The target is a bacterial methylated-DNA--[protein]-cysteine S-methyltransferase, a DNA repair protein, and the sequence here may be just one domain of it. The site is a mostly helical surface with adjoining loops, and the binder is a 118-residue nanobody.

Target sequence: MKNLSFYEKVFSMVKKIPKGKVTSYGRVASLLGHPRAARAVGYALSSLKKENETQIPWQRVINSKGKISFKGDTFRANLQRKLLEKEGIVFNHDGQIDFKRFGWP

Starting nanobody: QVKLEESGGGLVQAGGSLRLSCAASGRTSSIYAMGWFRQTPGKERELVAAIFMASGSTHYADSVKGRFTISRDNAKSTVYLQMNSLKPEDTAVYYCAASVGKRGTDYWGPGTQVTVSS

In silico complex, binder last:
Amino acid sequence: MKNLSFYEKVFSMVKKIPKGKVTSYGRVASLLGHPRAARAVGYALSSLKKENETQIPWQRVINSKGKISFKGDTFRANLQRKLLEKEGIVFNHDGQIDFKRFGWP
Amino acid sequence: QVKLEESGGGLVQAGGSLRLSCAASGRTSSIYAMGWFRQTPGKERELVAAIFMASGSTHYADSVKGRFTISRDNAKSTVYLQMNSLKPEDTAVYYCAASVGKRGTDYWGPGTQVTVSS
């Protein structure tokens, strides 16, 4: 088996997040052995190509404050919220997800 | 640069149907997803329907599920919203939106009015 690139390792790890659970960019980076690479995890997920969009549950990765964090109030942010709500995720008034209830691992 | 143009809005009686179209021009090959939002005065825009351009996977607001259908024609870089069984509460300005790939900026159309009379 060939060694996976960092991006491929991110995608493989994110596929392990169960439906109805979320994790943070930093937690993904730590699980991959690169605890300071949270920004790079974000870049990897932002780079998903059309052919990967349904196989990689990118919506399940949020910021460490439990919020969907993307530039501004955008189409992408609205889509991510809707995808998570369909999975049973609940957002509080401030748009935060409770990691005690929905966090993974 | 992506430019979006909506068409197909108008006045319709409750129970009727409308079909909205949104044509994208410019760097359309970079569009990851397209969708429809709607807005009534004094309220925030609501995501109505979205479609992923490669897979064709669709998502709908609960309020329109079973009545509205989003579809795409990738050759024309166009998405459609078929709106059936229209209700007065569907009255809104409908905006087409597109999200482009990595670190892309969302693009928005100017909006088209849909008015459903009782």

All structures here are computer models, and the effects on binding are predicted from them, not measured. Numbering runs sequentially along each chain and follows no antibody scheme.

At the start, the nanobody's Ala33, Phe37, Ala50, Ala97, Ser99 and Asp106 gather around target Phe75. Its Tyr32, Phe52 and Ser55 meet target Glu53, and its His59 rests on target Leu79 and Leu83.

The first mutant is Lys102Leu, in CDR3, and the bottom line is improved predicted binding over the starting design. The lysine offers only a backbone-to-backbone hydrogen bond with target Ser46. Leucine settles against target Ser46, Leu48, Trp58 and Arg76, and its backbone bonds to that arginine. Nearby, binder Tyr32 and Phe52 also engage target Trp58, while binder Asp106 loses touch with target Thr74. A patch built on leucine and tryptophan probably suits a hydrophobic side chain better than a charged one. This becomes the running best.

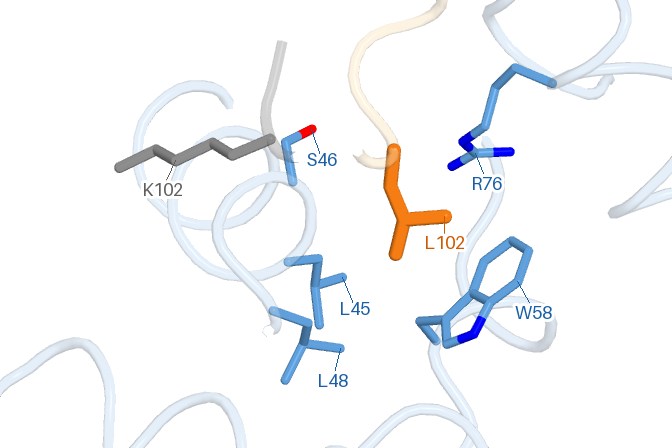
Lys102Leu beside target Ser46, Leu48, Trp58 and Arg76, with the old binder laid onto the new pose, the old side chain gray, the new one orange and target residues blue. In every panel, a dashed line is a polar contact in that particular model; the text counts only contacts that most of the models share.

What Ser29Trp + Gly35Trp + Ser55His + His59Tyr does is sharply reduce predicted binding. In CDR1 of the running best, the Ser29 backbone bonds to target Lys50 and Gly35 grazes target Phe75. In CDR2, Ser55 hydrogen-bonds to target Glu53, while His59 lies on target Leu83 and bonds to target Lys86. The mutant cannot be placed reliably, so there are no new contacts to read. Every edit adds bulk, which suggests crowding, but none can be singled out. All are dropped.

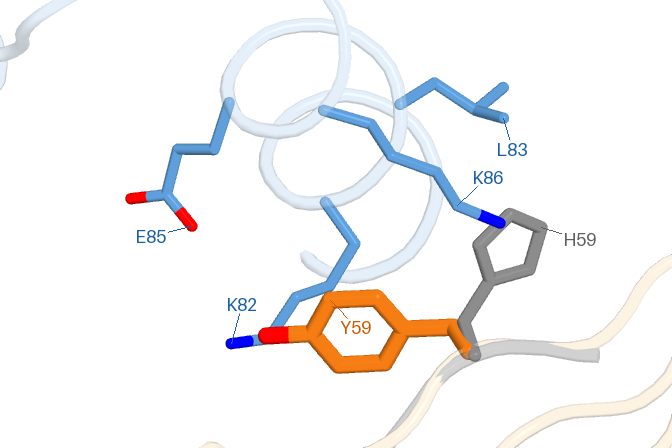
His59Tyr near target Lys82, Leu83, Glu85 and Lys86, with the mutant laid onto the earlier design's pose.

Ser29Thr + Gly35Ile + Ala50Ile + Ala97Pro goes down as strongly affinity-reducing in the prediction. Binder Gly35, Ala50 and Ala97, one from each CDR, are small residues bordering target Phe75, whereas Ser29 sits over by target Lys50. Again no trustworthy complex emerges. The isoleucines may take up room the phenyl ring needs, and proline may disturb the backbone, but these effects cannot be separated. The running best stands.

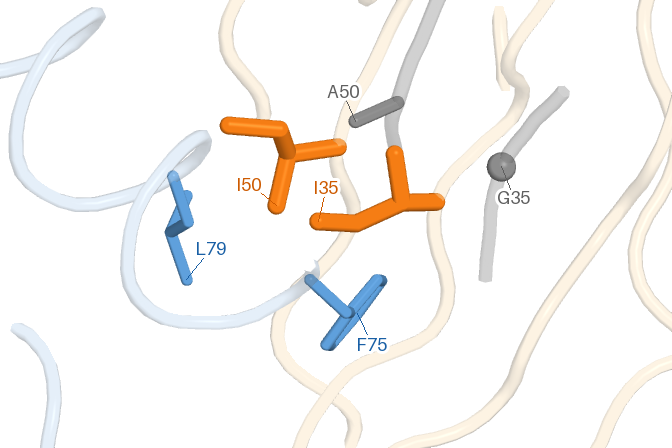
Ala50Ile and Gly35Ile with target Phe75 and Leu79.

In the models, Tyr32His, in CDR1, appears to boost binding. Both rings lie against target Lys50 and Glu53, but tyrosine hydrogen-bonds to target Trp58 and histidine to Glu53. The shorter ring plausibly puts a donor where that carboxylate can use it. The neighbors adjust too: the backbone of binder Ile31 gains a bond to target Lys50, binder Phe52 trades target Leu83 for Thr54, and binder Ser55 gives up a hydrogen bond to target Glu53. His32 is carried forward.

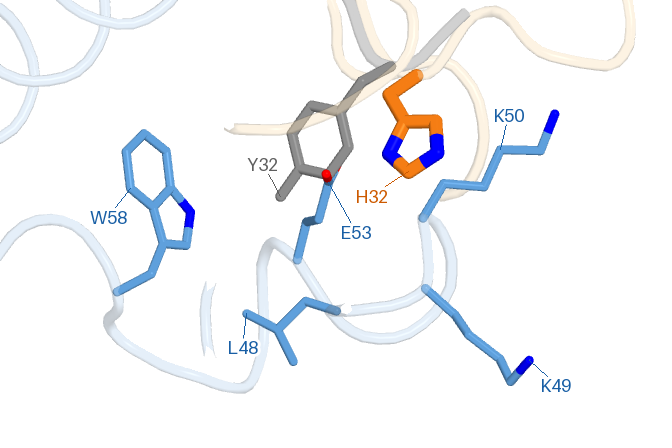
Tyr32His among target Leu48, Lys49, Lys50, Glu53 and Trp58.

For Gly35Asn on its own, the computed call on binding is strongly unfavorable. This CDR1 glycine only brushes target Phe75, yet with asparagine the nanobody finds no convincing placement. The position probably has little room for a side chain, whether because of the target's ring or the nanobody's own fold. That would also fit the mutants carrying tryptophan and isoleucine here. Glycine stays.

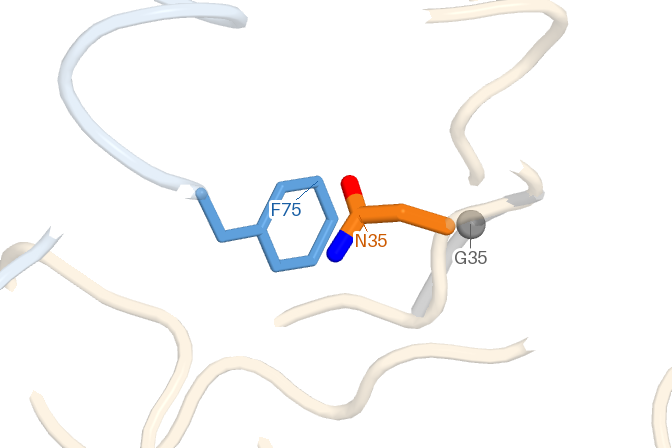
Gly35Asn near target Phe75, with the mutant laid onto the earlier design's pose.

The Gly104Ala mutant is predicted to bind much like the running best. Glycine at this CDR3 position has no consistent contact, and the added methyl reaches target Phe70. So small a contact apparently adds little, and the edit is not kept.

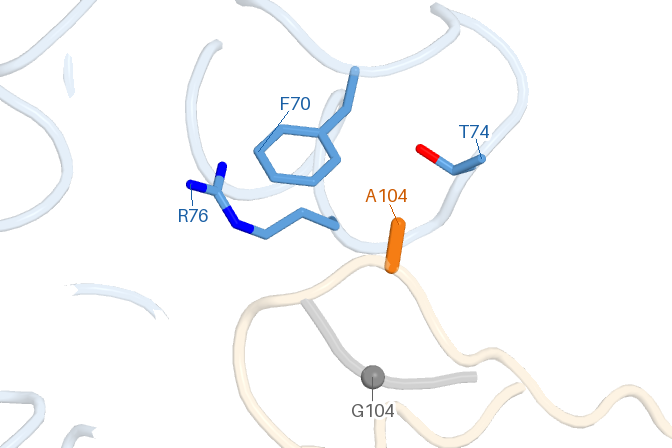
Gly104Ala with target Phe70, Thr74 and Arg76, the old binder laid onto the new pose.

The bottom line on Thr58Gln, in CDR2, is that predicted binding is essentially unaffected. Either side chain only skims target Lys86, as one would expect at the rim of an interface. A salt bridge appears between framework Arg45 of the binder and target Asp73, without evident benefit. Threonine is retained.

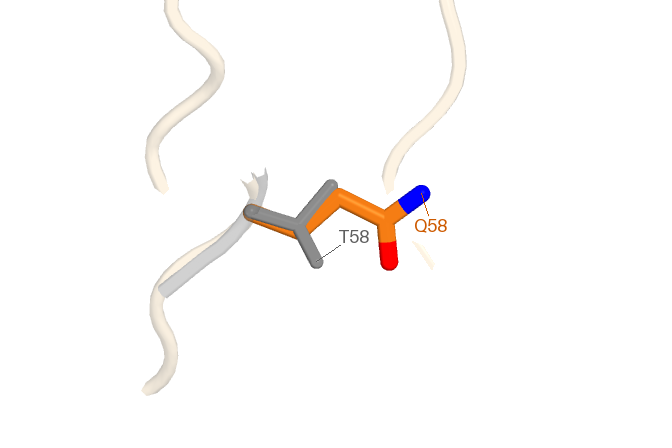
Thr58Gln, with no target residue close enough to be drawn.

What Leu102Val does, basically, is leave modelled binding as it was. Leucine now touches target Leu48, Glu53, Trp58 and Arg76, with its backbone bond to the arginine. Valine keeps only Leu48 and Trp58 of these but adds target Leu45, while binder Ser99 picks up target Arg76. I infer that covering the hydrophobic patch matters more than the exact shape of the side chain. Leu102 remains.

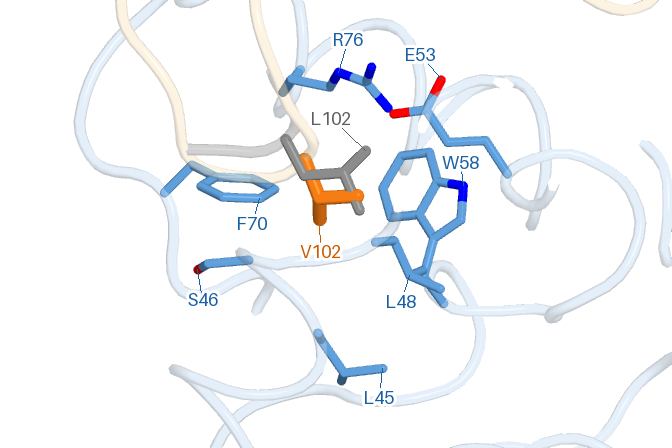
Leu102Val against target Leu45, Leu48, Glu53, Trp58 and Arg76.

Arg103Gln, in CDR3, reads as affinity-neutral in the prediction. Arginine and glutamine both lean on target Ser46, so the positive charge seems unnecessary for that contact. The running best is unchanged.

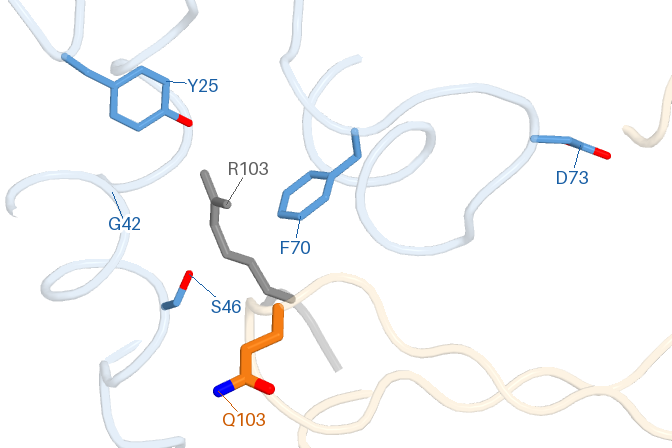
Arg103Gln with target Ser46, Phe70 and Asp73.

By the calculation, Asp106Arg appears to compromise binding severely. This CDR3 aspartate sits against target Phe75 and hydrogen-bonds to its backbone, while the arginine mutant yields no dependable pose. A carboxylate can accept a bond from a backbone NH, which the longer, positive guanidinium cannot, and nearby target Arg76 may repel it as well. The edit is discarded.

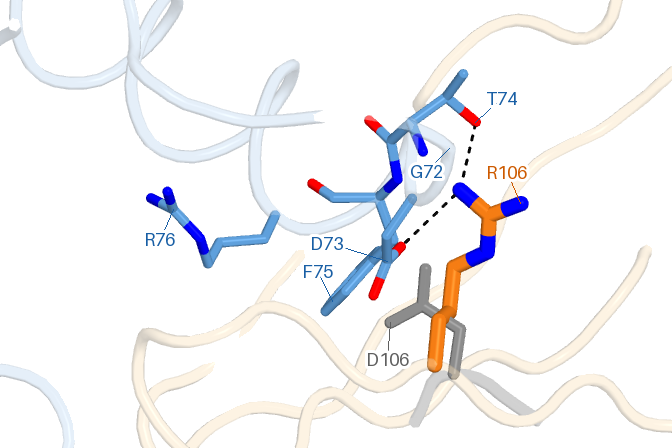
Asp106Arg beside target Asp73, Thr74, Phe75 and Arg76.

For Asp106Glu, at the same position, the predicted effect on binding is favorable. Glutamate keeps the hold on target Phe75, adds a hydrogen bond to the backbone of target Arg76 and touches target Thr74. Elsewhere, binder Arg45 gains a salt bridge and a hydrogen bond with target Asp73, and binder Ser99 meets target Arg76, though binder Leu102 loses target Leu48. The extra methylene seems to bring the same acceptor group within reach of more target backbone. Glu106 joins the running best.

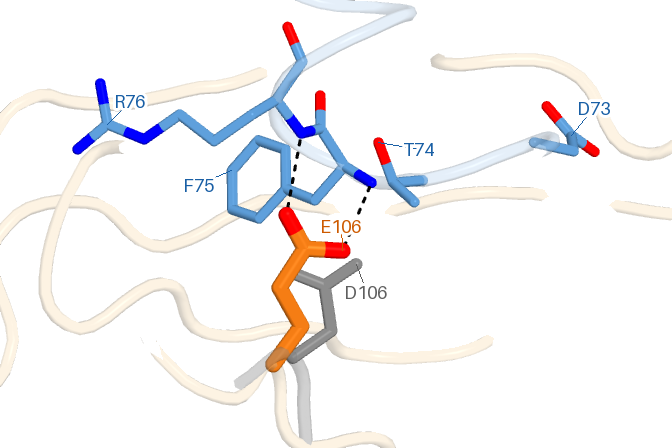
Asp106Glu beside target Asp73, Thr74, Phe75 and Arg76.

The Ser99Glu mutant is predicted to be a far weaker binder than the running best. Serine, in CDR3, contacts target Phe75 and Arg76 and hydrogen-bonds to the latter. Glutamate keeps both contacts and forms a salt bridge with the arginine, which looks attractive locally. However, binder Ser55 comes off target Thr54, and binder His59 and Tyr60 lose their hydrogen bonds to target Lys86 and Lys82, respectively. Burying a charge beside the phenyl ring may cost more than the salt bridge repays, and may shift the whole nanobody. The edit is rejected.

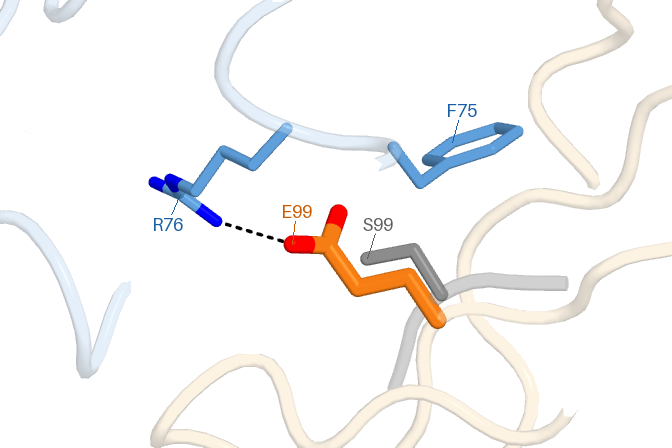
Ser99Glu with target Phe75 and Arg76.

For Ala33Val + Ser57Glu + Ser99Met + Arg103Gly, the upshot is improved predicted binding. Val33 in CDR1 and Met99 in CDR3 both stay on target Phe75 and extend to target Leu79. Methionine still lies along target Arg76, though without serine's hydrogen bond. In CDR2, Glu57 rests on target Thr54, which serine hardly reached, while Gly103 largely gives up arginine's contact with target Ser46. Binder Leu102 moves from target Leu45 and Ser46 to Leu48 and Glu53, and binder Arg45 loses its salt bridge. Fuller hydrophobic packing is a reasonable explanation, but no single edit can take the credit. All four are carried forward.

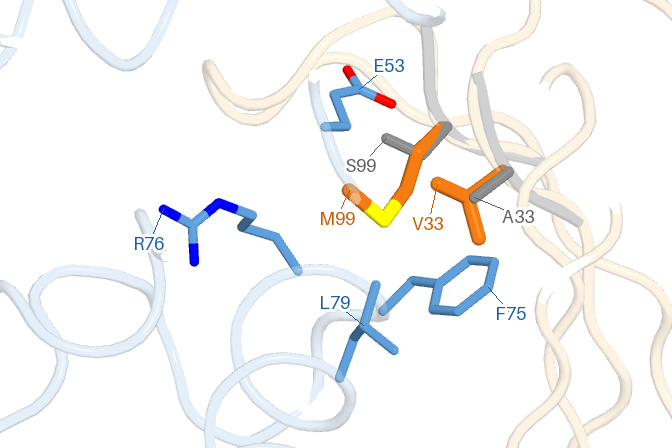
Ser99Met and Ala33Val with target Glu53, Phe75, Arg76 and Leu79.

Glu57Asp basically leaves computed binding where it was. The shorter acid still lies against target Thr54, so reach seems less important here than at binder position 106. Glu57 stays.

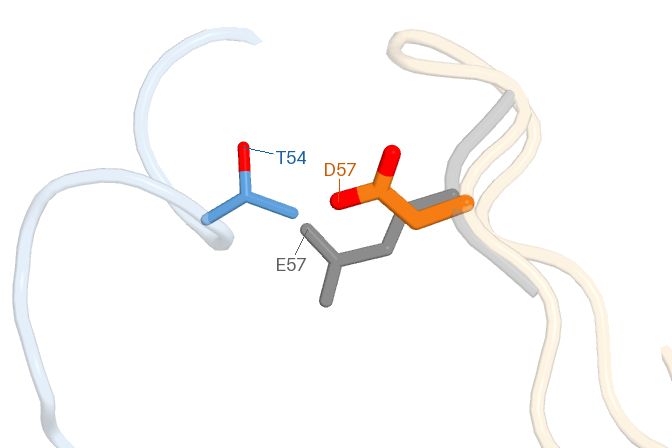
Glu57Asp next to target Thr54.

Ser29Lys is best labelled affinity-neutral in the models. The hydrogen bond to target Lys50 comes from the binder's backbone and survives the swap, which probably explains the tolerance. It also hints that the earlier combined mutants suffered at positions other than this one, although their side chains here were different. Serine is kept.

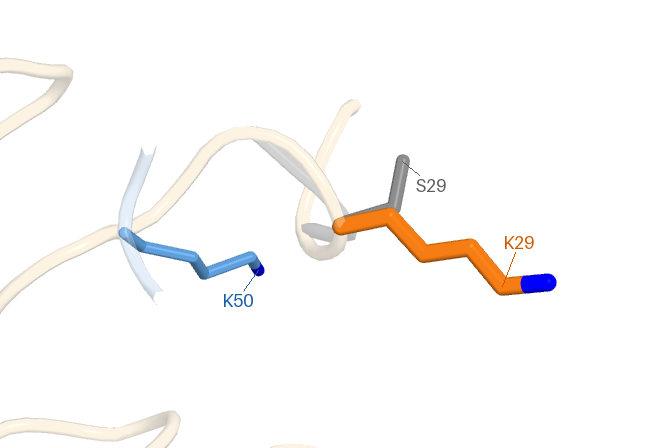
Ser29Lys next to target Lys50.

As modelled, Met99Leu appears to be neutral for binding. Methionine spans target Phe75, Arg76 and Leu79, and leucine holds the first two while letting go of Leu79. Either uncharged, hydrophobic side chain seems to suit the spot beside the phenyl ring, so the extra reach is probably not essential. Met99 remains.

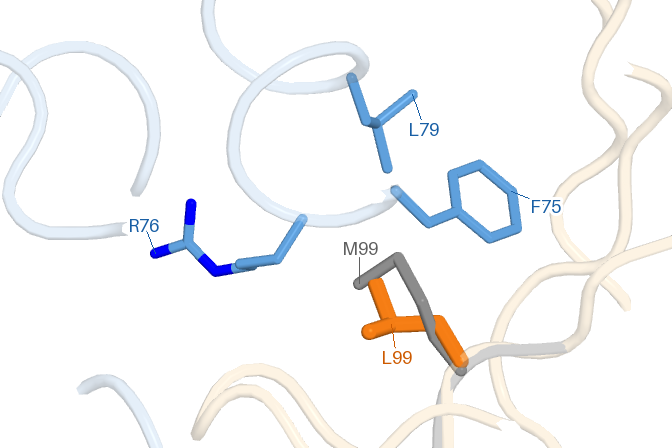
Met99Leu with target Phe75, Arg76 and Leu79.

For Ser55Leu, the computed call on binding is neutral. This CDR2 serine now rests on target Thr54, whereas leucine makes only glancing contact with target Glu51, Thr54 and Gln55. That polar edge seems to offer a hydrophobic side chain nothing to settle into. The edit is not adopted.

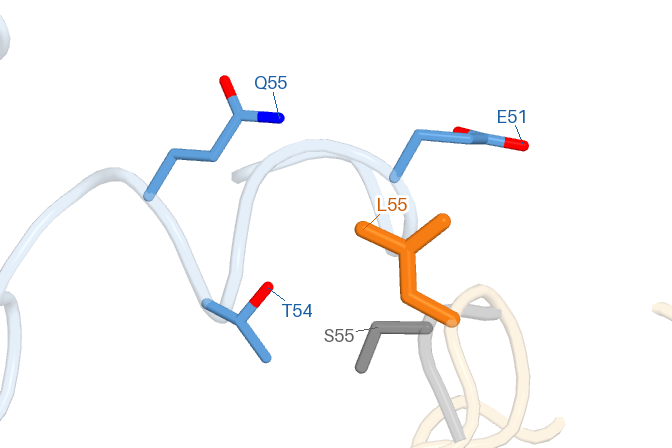
Ser55Leu near target Glu51, Thr54 and Gln55.

The best design overall carries Tyr32His + Ala33Val + Ser57Glu + Ser99Met + Lys102Leu + Arg103Gly + Asp106Glu. It is predicted to bind far better than the starting nanobody, and its interface is modelled with confidence.

Final nanobody: QVKLEESGGGLVQAGGSLRLSCAASGRTSSIHVMGWFRQTPGKERELVAAIFMASGETHYADSVKGRFTISRDNAKSTVYLQMNSLKPEDTAVYYCAAMVGLGGTEYWGPGTQVTVSS

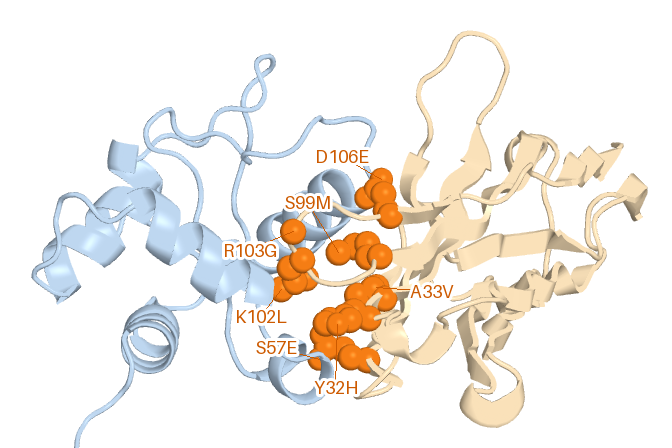
The whole final complex, with the target pale blue, the binder pale orange and the side chains that differ from the start as orange spheres.

What the predictions favor against this target is, first, a snug and largely nonpolar pocket for its Phe75, lined by binder Val33, Phe37, Ala50, Ala97, Trp108 and methionine or leucine at 99, with glycine kept at 35. Binder position 102 does well with an aliphatic side chain, leucine or valine, on the patch around target Leu48 and Trp58. Position 106 calls for an acid, preferably glutamate, which reaches the backbone of target Phe75 and Arg76, and position 32 prefers histidine, bonded to target Glu53, over tyrosine. Binder Phe52 on target Trp58 and Leu79, and binder His59, Tyr60 and Asp62 along target Lys82 and Lys86, round out the modelled interface, though none was tested alone.

The models argue against bulk at binder position 35, arginine at 106 and glutamate at 99, even though that last one makes a salt bridge. The single swaps tried at binder positions 29, 55, 57, 58, 103 and 104 change predicted binding little, so the rim appears to offer some freedom but little to gain.